The target is a TRAM domain-containing protein from Natrialbaceae; the sequence shown may be one domain of it. TRAM domains are small folds often associated with RNA binding.

Target sequence: MTELTIPRDAGTEEASALVKEHVAVGDKVEIREADRTGGDDVAMTGEVTGIEPGYLELDGQSPKNGSPRYDEIRTVTRVDAETGGH

The binder is an antibody Fv, one heavy and one light variable domain. Residues are numbered sequentially along each chain as shown, not by an antibody scheme.

Starting design: VH: QVQLVQSGAEVKKPGSSVKVSCKASGGTLSVYTVGWVRQAPGQGLEWVGSVYPLSGTANYARKFQGRVTITADKSSNIAYMELTSLRFEDTAVYYCARAIILTDVDGDGNLSYRITVWGQGTTVTVSS VL: QSALTQPPSASGSPGQSVTISCTGTYNDIGRANFVSWYQQHAGKVPKLMIFEVSRRGSGVPDRFSGSKSGNTASLTVSGLQAEDEADYYCSSYDSSESVLVFGGGTKLTVL

Modelled complex:
Amino acid sequence: MTELTIPRDAGTEEASALVKEHVAVGDKVEIREADRTGGDDVAMTGEVTGIEPGYLELDGQSPKNGSPRYDEIRTVTRVDAETGGH
Amino acid sequence: QVQLVQSGAEVKKPGSSVKVSCKASGGTLSVYTVGWVRQAPGQGLEWVGSVYPLSGTANYARKFQGRVTITADKSSNIAYMELTSLRFEDTAVYYCARAIILTDVDGDGNLSYRITVWGQGTTVTVSS
Amino acid sequence: QSALTQPPSASGSPGQSVTISCTGTYNDIGRANFVSWYQQHAGKVPKLMIFEVSRRGSGVPDRFSGSKSGNTASLTVSGLQAEDEADYYCSSYDSSESVLVFGGGTKLTVL
Repeated sequence: MTELTIPRDAGTEEASALVKEHVAVGDKVEIREADRTGGDDVAMTGEVTGIEPGYLELDGQSPKNGSPRYDEIRTVTRVDAETGGH
Repeated sequence: QVQLVQSGAEVKKPGSSVKVSCKASGGTLSVYTVGWVRQAPGQGLEWVGSVYPLSGTANYARKFQGRVTITADKSSNIAYMELTSLRFEDTAVYYCARAIILTDVDGDGNLSYRITVWGQGTTVTVSS
Repeated sequence: QSALTQPPSASGSPGQSVTISCTGTYNDIGRANFVSWYQQHAGKVPKLMIFEVSRRGSGVPDRFSGSKSGNTASLTVSGLQAEDEADYYCSSYDSSESVLVFGGGTKLTVL
């Protein structure tokens, strides 16, 4: 599994470019966003269903619910579909 | 599309120095690693070193340690490679490269390194 | 000096499969290291074909595949076509030296 870390001072355009080069539609990913209080990162998982101008679409979900905006992403990890915990 | 445009060909004498520039257009260098790869006539690809523009941290292949300086100016989107004390065997095409580096979360110090954009190359000829 | 060993040449007829090997040590190939493959046509800049052992680069046809076993990585080109005639380089990250290394290259000829 490979992890892309977005630099803290990357702008939205830079973060978007990095994510778009790391993932493709159909990839299963784990996304981590920084906790605003400095606690543990918030994690989410899903299949990339769209690579939109402002957000990464996971499982067909909206940017308000389950699909992170590029400027919210701290890390993107591609996971192997065959290694999923069944 | 991102393009990397390098400075023109150089003819240099042994013992002199060369500085090659690499300007990005249609995209940024600042959040990517910028590498330099050379290819001597009829030979394979050889890694020279790299810089990460955000931190300014550079890494050089042992063969070039002490003779190479790789820098980047993130505000101008230009990277540079300077090679000093030139020898006849430094005659090569020098490519700049924009690389994506990823951490292997399962491996000890493993990195995924891939070069997705290459400059057109700069021919450096060392001749007396 | 290349740390990764490739055969200097390989060949095949159109429609056949050709496999190019890239052999290193435990520390540069065998220890869960990622391997990339680059294609270079004569007089052209290199192009990324495979990264992370088996993942294809953008726009790369699925007849290009990669694998690794022990200290050897392999690039397989199936359904060989005339345009596949090029030099092929493997590459890995050497964490002990903090540098990228390349194989010596393989000239693939399409007969």

Everything said here about structure and binding comes from computer prediction; nothing has been measured.

The starting design sits mostly on its heavy chain. CDR-H1 lies against helical target residues: heavy Thr28 and Ser30 meet Glu14, Val31 packs against Pro7, Glu14 and Leu18, and Tyr32 reaches Leu18 and Glu21. In CDR-H2, Leu54 touches Pro7. CDR-H3 runs along the target's N-terminal strand, where Leu102 packs on Thr2, Glu3, Leu4 and His22, Thr103 and Val105 pair backbone to backbone with Glu3 and Met1, and Asp106 also holds the Met1 backbone. Heavy Arg98 forms a salt bridge with Glu21. The light chain contributes less: Phe34 packs on Thr2, Glu52 pairs with Arg78, and Arg55 pairs with Asp27 while lying close to the like-charged Arg78. This design is the first reference.

## Trial 1: light Glu52→Tyr

Light Glu52, in CDR-L2, forms a salt bridge with target Arg78. The mutation replaces its acid with a large, uncharged aromatic ring.

The variant is inferior by the score, so the reference stays. The model does not place Tyr52 reliably, so no new contact can be read from it. What is certain is that the negative charge is gone, and losing the pairing with Arg78 probably accounts for the decline.

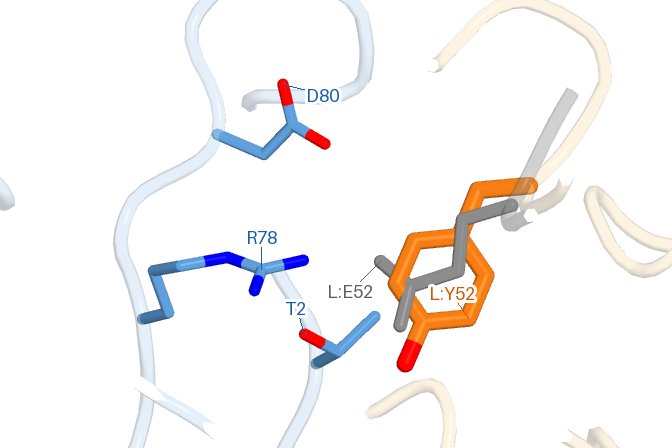
Close-up of light Glu52→Tyr with target residues Thr2, Arg78 and Asp80; the old side chain is gray, the new one orange and the target's residues blue. These views use one predicted model apiece and draw its polar contacts as dashes; the text follows the consensus of the predictions, so the two can differ.

## Trial 2: light Glu52→Thr

The same light-chain position is changed again, this time to a small polar residue. The reference still has Glu52 bridged to Arg78.

Computed binding goes down, and the mutation is not kept. Thr52 makes only slight contact with Thr2 and Arg78. Heavy Arg114 also moves out of its close approach to Arg78, yet relief from that like-charge contact does not rescue the design. Neither a bulky nor a small uncharged residue replaces Glu52 here, which suggests that its charge matters.

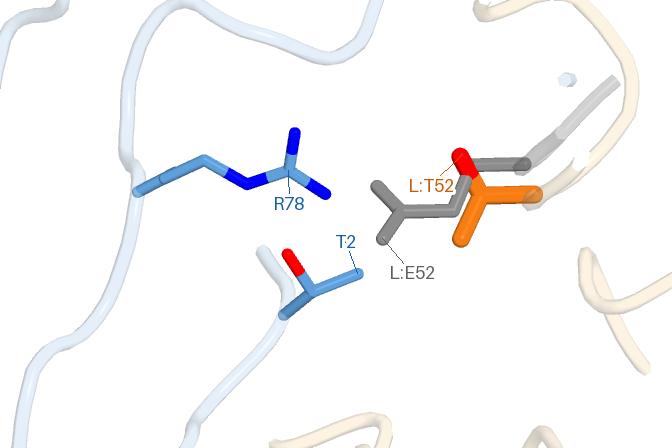
Close-up of light Glu52→Thr with target residues Thr2 and Arg78.

## Trial 3: heavy Arg98→His

Heavy Arg98, in CDR-H3, makes a salt bridge with target Glu21. Histidine is shorter and mostly uncharged near neutral pH.

The predicted effect is strongly negative, and the reference is unchanged. His98 has no dependable position in the model, so its own contacts remain unknown. The likely reason for the drop is a weakened or missing charge pairing with Glu21.

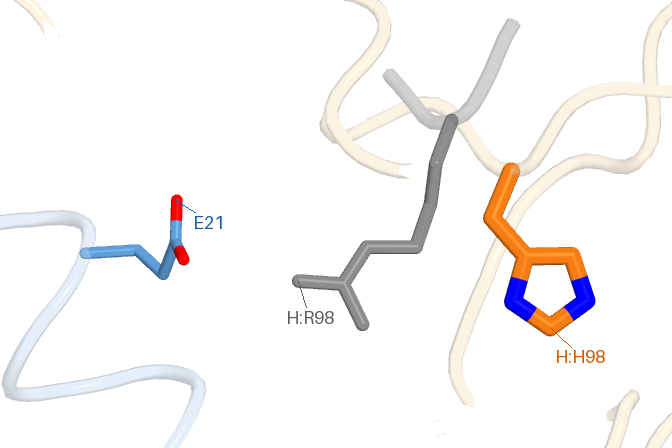
Close-up of heavy Arg98→His with target residue Glu21.

## Trial 4: heavy Val31→Trp

Heavy Val31 sits in CDR-H1 and packs against Pro7, Glu14 and Leu18. Tryptophan keeps the position nonpolar but is far larger.

The mutation is expected to hurt, and Val31 remains in the reference. Trp31 nevertheless keeps all three of the old contacts and adds Asp9 and Ala10. The contact list therefore doesn't explain the loss; a cost of fitting so large a side chain is one possibility.

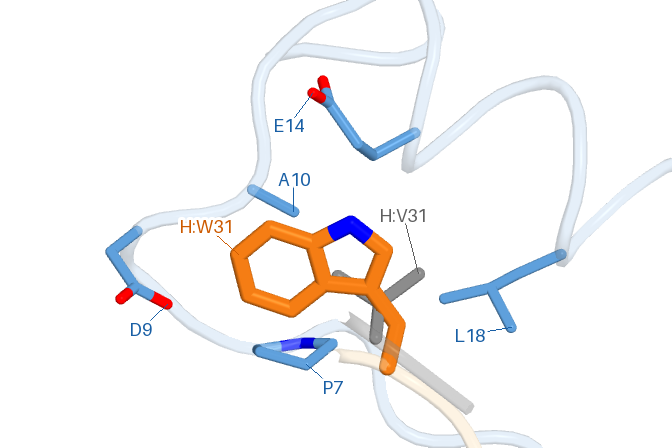
Close-up of heavy Val31→Trp with target residues Pro7, Asp9, Ala10, Glu14 and Leu18.

## Trial 5: light Phe34→Trp

Light Phe34, in CDR-L1, packs on target Thr2. This mutation exchanges one aromatic side chain for a larger one.

The score barely distinguishes the two designs, and the reference keeps Phe34. Trp34 packs on the same threonine and gains no other partner, which fits the flat result: the extra size appears to find nothing more to touch.

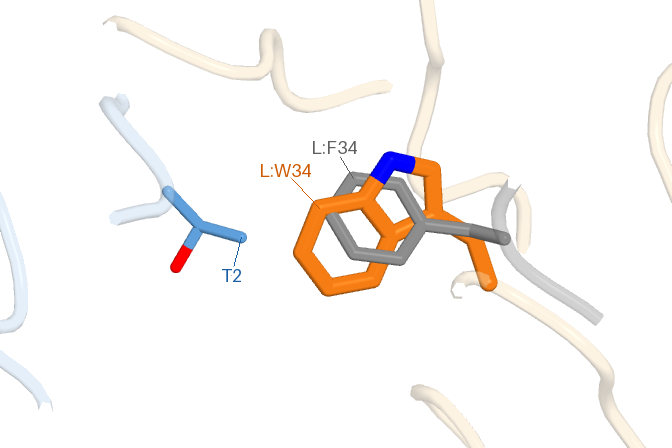
Close-up of light Phe34→Trp with target residue Thr2.

## Trial 6: heavy Tyr32→Phe

Heavy Tyr32, in CDR-H1, packs on Leu18 and Glu21 and also hydrogen-bonds to Glu21. Phenylalanine keeps the ring but removes the hydroxyl, and with it that hydrogen bond.

The variant is superior by the score and becomes the new reference. Phe32 still packs on Leu18 and Glu21 and now reaches Ala17 too, while neighboring Val31 loses its contact with Pro7. A plausible reading is that a fully nonpolar ring suits the Ala17 and Leu18 surface well enough to outweigh the lost hydrogen bond.

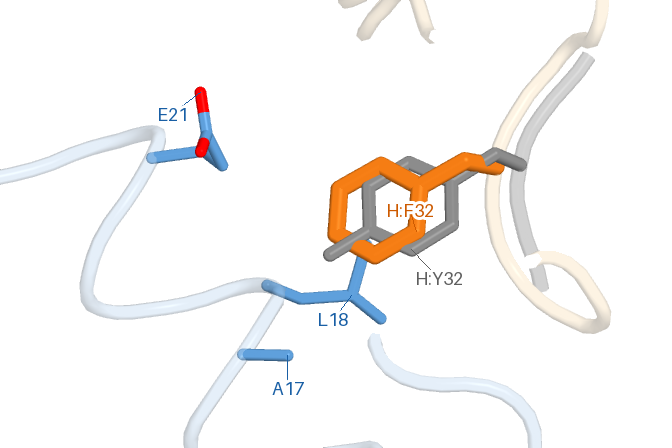
Close-up of heavy Tyr32→Phe with target residues Ala17, Leu18 and Glu21.

## Trial 7: heavy Ser30→Arg

Heavy Ser30, also in CDR-H1, hydrogen-bonds to Glu14. The mutation puts a long, positively charged side chain in its place, with acidic Asp9 nearby as well.

Computed binding goes up, and Arg30 joins Phe32 in the reference. The new side chain forms salt bridges with both Asp9 and Glu14 and hydrogen-bonds to the Asp9 backbone. The gain probably reflects opposite charges meeting where serine could offer only a neutral polar contact.

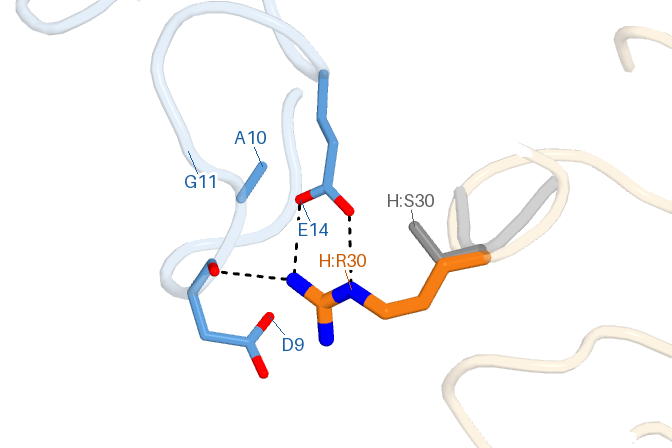
Close-up of heavy Ser30→Arg with target residues Asp9, Ala10, Gly11 and Glu14.

## Trial 8: heavy Arg30→Ser/Gly107→Val, light Gly57→Ala

Three mutations come together. One returns heavy position 30 to serine, giving up the pairings with Asp9 and Glu14. The others add small nonpolar side chains at heavy Gly107 in CDR-H3 and light Gly57 in CDR-L2, neither of which has a steady contact with the target.

The combination is inferior by the score and is set aside. Ser30 recovers its hydrogen bond to Glu14, Val107 and Ala57 still have no steady target contact, and heavy Thr103 gains a side-chain hydrogen bond to the Glu3 backbone. Trial 7 isolates the exchange at position 30, so losing Arg30 is a likely contributor; the separate effects of the two glycine changes stay unknown.

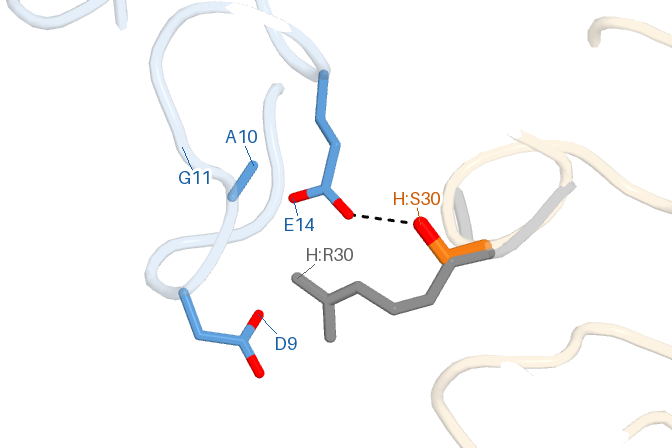
Close-up of heavy Arg30→Ser with target residues Asp9, Ala10, Gly11 and Glu14.

## Trial 9: heavy Val31→Arg

In the current reference, heavy Val31 packs on Pro7, Glu14 and Leu18. The mutation brings a long, charged side chain to this spot, right beside Arg30.

The design falls far behind the reference, which keeps valine. The model gives no trustworthy placement for Arg31, so there are no new contacts to interpret. A charge is probably a poor match for a position that packs partly on Pro7 and Leu18, and it also adds a second positive charge next to Arg30.

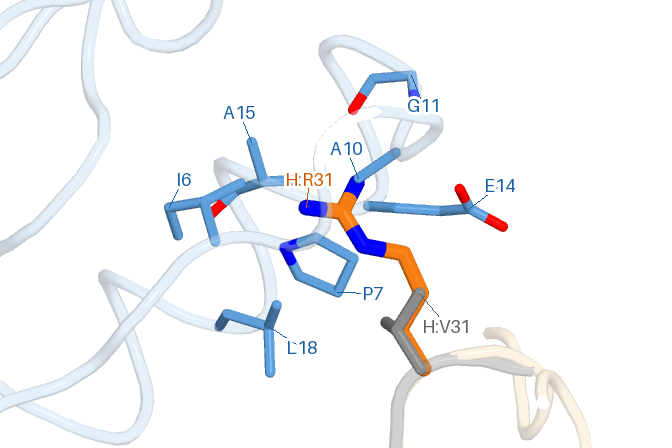
Heavy Val31→Arg laid onto the pose of the earlier design, with target residues Ile6, Pro7, Ala10, Gly11, Glu14, Ala15 and Leu18.

## Trial 10: heavy Leu102→Val/Tyr113→Leu, light Tyr93→Phe

Heavy Leu102, in CDR-H3, packs on Thr2, Glu3, Leu4 and His22. Its mutation trims the side chain slightly. Heavy Tyr113, also in CDR-H3, and light Tyr93, in CDR-L3, lack steady target contacts; both lose a hydroxyl, and position 113 loses its aromatic ring too.

The predicted effect is positive, and all three mutations enter the reference. Val102 keeps all four of leucine's partners, while Leu113 and Phe93 still make no steady contact. Elsewhere, heavy Leu54 now packs on Asp9, Ile100 on Leu4 and Thr116 on Glu21. These additions may help, but the trial cannot show which mutation matters.

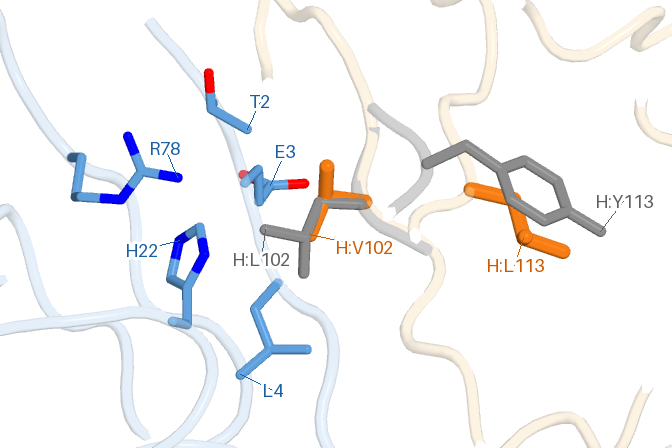
Close-up of heavy Leu102→Val/Tyr113→Leu with target residues Thr2, Glu3, Leu4, His22 and Arg78.

## Trial 11: heavy Leu54→Glu/Arg98→Gly/Asp106→Phe

Three heavy-chain contacts change at once. Leu54 in CDR-H2 packs on Pro7 and Asp9, Arg98 bridges to Glu21, and Asp106 packs on Met1 while its side chain hydrogen-bonds to the Met1 backbone. The replacements are an acid, a residue with no side chain, and a nonpolar ring.

The set is expected to hurt badly, and the reference stands. Glu54 lies near the like-charged Asp9, Gly98 has no steady target contact, and Phe106 still packs on Met1 but without the hydrogen bond. Thr116 also loses a hydrogen bond to Glu21. Losing the Arg98 charge is a likely part of the damage, given Trial 3, but the shares of the other two cannot be separated.

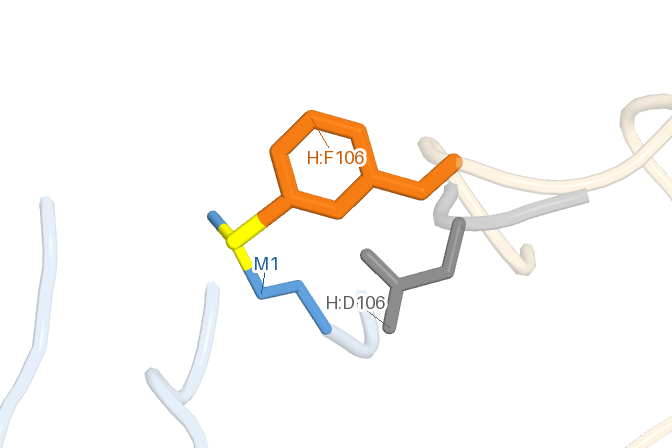
Close-up of heavy Asp106→Phe with target residue Met1.

## Trial 12: heavy Val31→His/Phe32→Gln, light Phe34→Glu

This trio makes three nonpolar positions polar or charged. Heavy Val31 packs on Pro7, Glu14 and Leu18, and heavy Phe32 on Ala17, Leu18 and Glu21. Light Phe34 makes only slight contact with Thr2 in this reference.

Computed binding goes down sharply, and none of the three is carried forward. No new side chain has a reliable position, so the lost packing can only be inferred. Polar groups probably suit the surface around Leu18 poorly, though the trial does not divide the loss among the mutations.

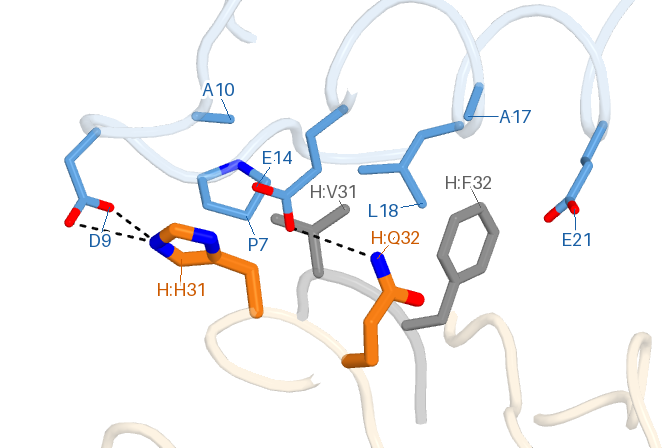
Close-up of heavy Val31→His/Phe32→Gln with target residues Pro7, Asp9, Ala10, Glu14, Ala17, Leu18 and Glu21.

## Trial 13: heavy Phe32→Val

Here heavy Phe32 changes alone. Its ring packs on Ala17, Leu18 and Glu21; valine stays nonpolar but is much smaller.

The variant is inferior by the score, and Phe32 stays. Val32 makes only slight contact with Leu18. Light Phe34 packs more firmly on Thr2, but heavy Leu54 loses Asp9 and Ile100 loses Leu4. Valine is probably too small to cover what the phenylalanine ring covers.

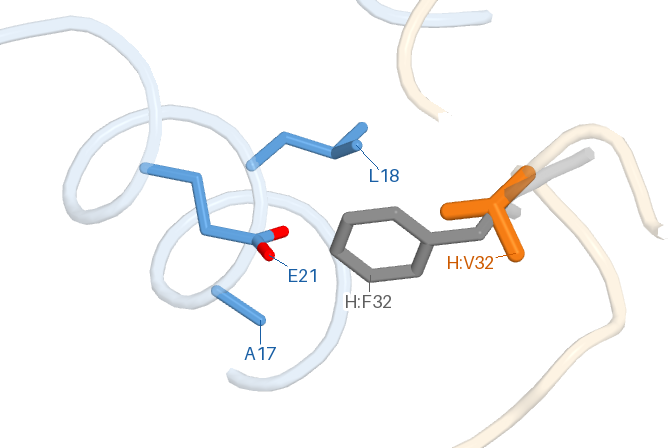
Close-up of heavy Phe32→Val with target residues Ala17, Leu18 and Glu21.

## Trial 14: heavy Arg30→Ser/Phe32→Tyr/Asp106→Thr

Two of these mutations restore starting residues in CDR-H1. Arg30 bridges to Glu14 and hydrogen-bonds to the Asp9 backbone, while Phe32 packs on Ala17, Leu18 and Glu21. The third replaces Asp106, which holds the Met1 backbone and packs on Met1, with a shorter, uncharged residue.

The predicted effect is negative, and the reference is retained. Ser30 and Tyr32 regain their hydrogen bonds to Glu14 and Glu21, but Tyr32 no longer touches Ala17. Thr106 packs on Met1 without the hydrogen bond, and contacts from Leu54 to Asp9 and Thr116 to Glu21 disappear. The result agrees with Trials 6 and 7, while the part played by position 106 remains open.

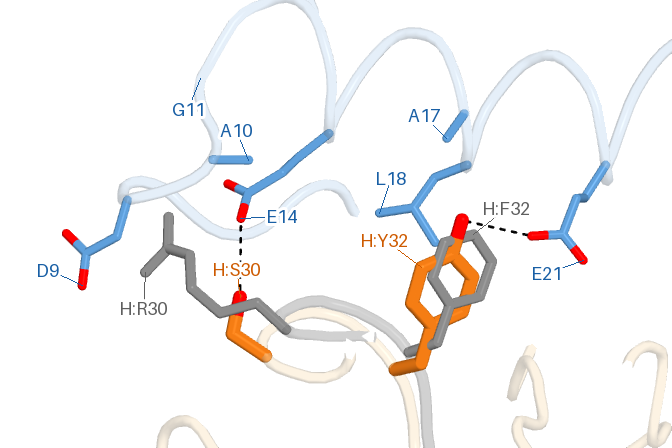
Close-up of heavy Phe32→Tyr/Arg30→Ser with target residues Asp9, Ala10, Gly11, Glu14, Ala17, Leu18 and Glu21.

## Trial 15: light Phe34→Leu

Light Phe34 touches Thr2 only lightly in the reference. The mutation removes its aromatic ring but keeps a nonpolar side chain.

By the score the two are practically level, and Phe34 is kept. Leu34 makes the same light contact with Thr2, and heavy Arg30 additionally packs on Glu14. With so little contact to lose, the neutral outcome is unsurprising.

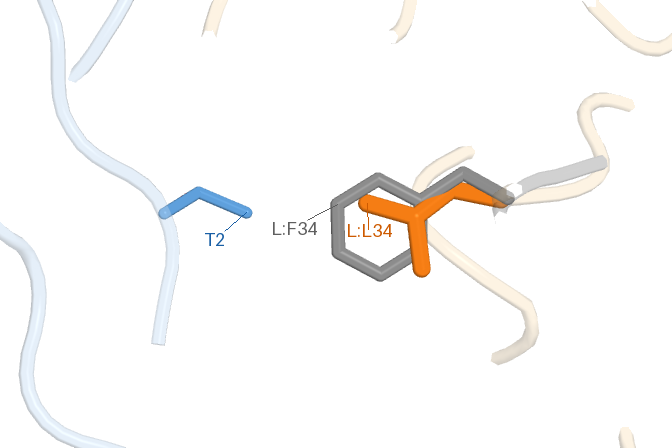
Close-up of light Phe34→Leu with target residue Thr2.

## The final design

The best design is the reference set in Trial 10. It carries heavy Ser30→Arg, Tyr32→Phe, Leu102→Val and Tyr113→Leu, with light Tyr93→Phe. It is predicted to be far superior to the starting design, and its modelled interface is confident.

Final design: VH: QVQLVQSGAEVKKPGSSVKVSCKASGGTLRVFTVGWVRQAPGQGLEWVGSVYPLSGTANYARKFQGRVTITADKSSNIAYMELTSLRFEDTAVYYCARAIIVTDVDGDGNLSLRITVWGQGTTVTVSS VL: QSALTQPPSASGSPGQSVTISCTGTYNDIGRANFVSWYQQHAGKVPKLMIFEVSRRGSGVPDRFSGSKSGNTASLTVSGLQAEDEADYYCSSFDSSESVLVFGGGTKLTVL

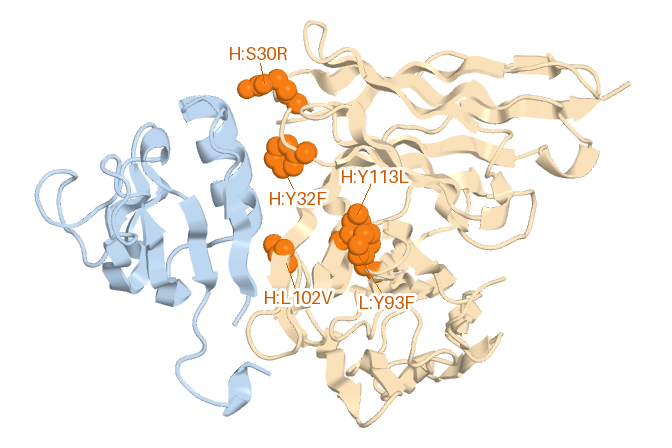
The whole final complex, with the target pale blue, the binder pale orange and the side chains that differ from the start shown as orange spheres.

## What this target wants from a binder

The predictions favor a heavy chain that matches charge at the edges of the helical surface and stays nonpolar between them. Position 30 favors arginine, facing Asp9 and Glu14. Position 98 also favors arginine, facing Glu21; histidine alone is much worse, and glycine appears only in a poor combination.

Position 31 favors a compact nonpolar side chain such as valine: tryptophan is worse, arginine far worse. Position 32 favors phenylalanine, which covers Ala17 and Leu18. Tyrosine gives up some of that packing, valine is too small, and glutamine fails in company with other changes.

Along the N-terminal strand, a modest nonpolar residue at heavy 102 is compatible with the best result, though valine's own benefit is unproven. Keeping Leu54 and Asp106 looks prudent, but their replacements were tried only in combinations. The backbone pairing by Thr103 and Val105 was never tested by mutation.

On the light chain, position 52 favors glutamate, opposite Arg78. Position 34 tolerates phenylalanine, tryptophan or leucine about equally, so it offers little to gain; glutamate there appears only in a failed combination. Above all, the predictions advise against removing charges that pair with the target, or placing polar or charged groups against Pro7 and Leu18.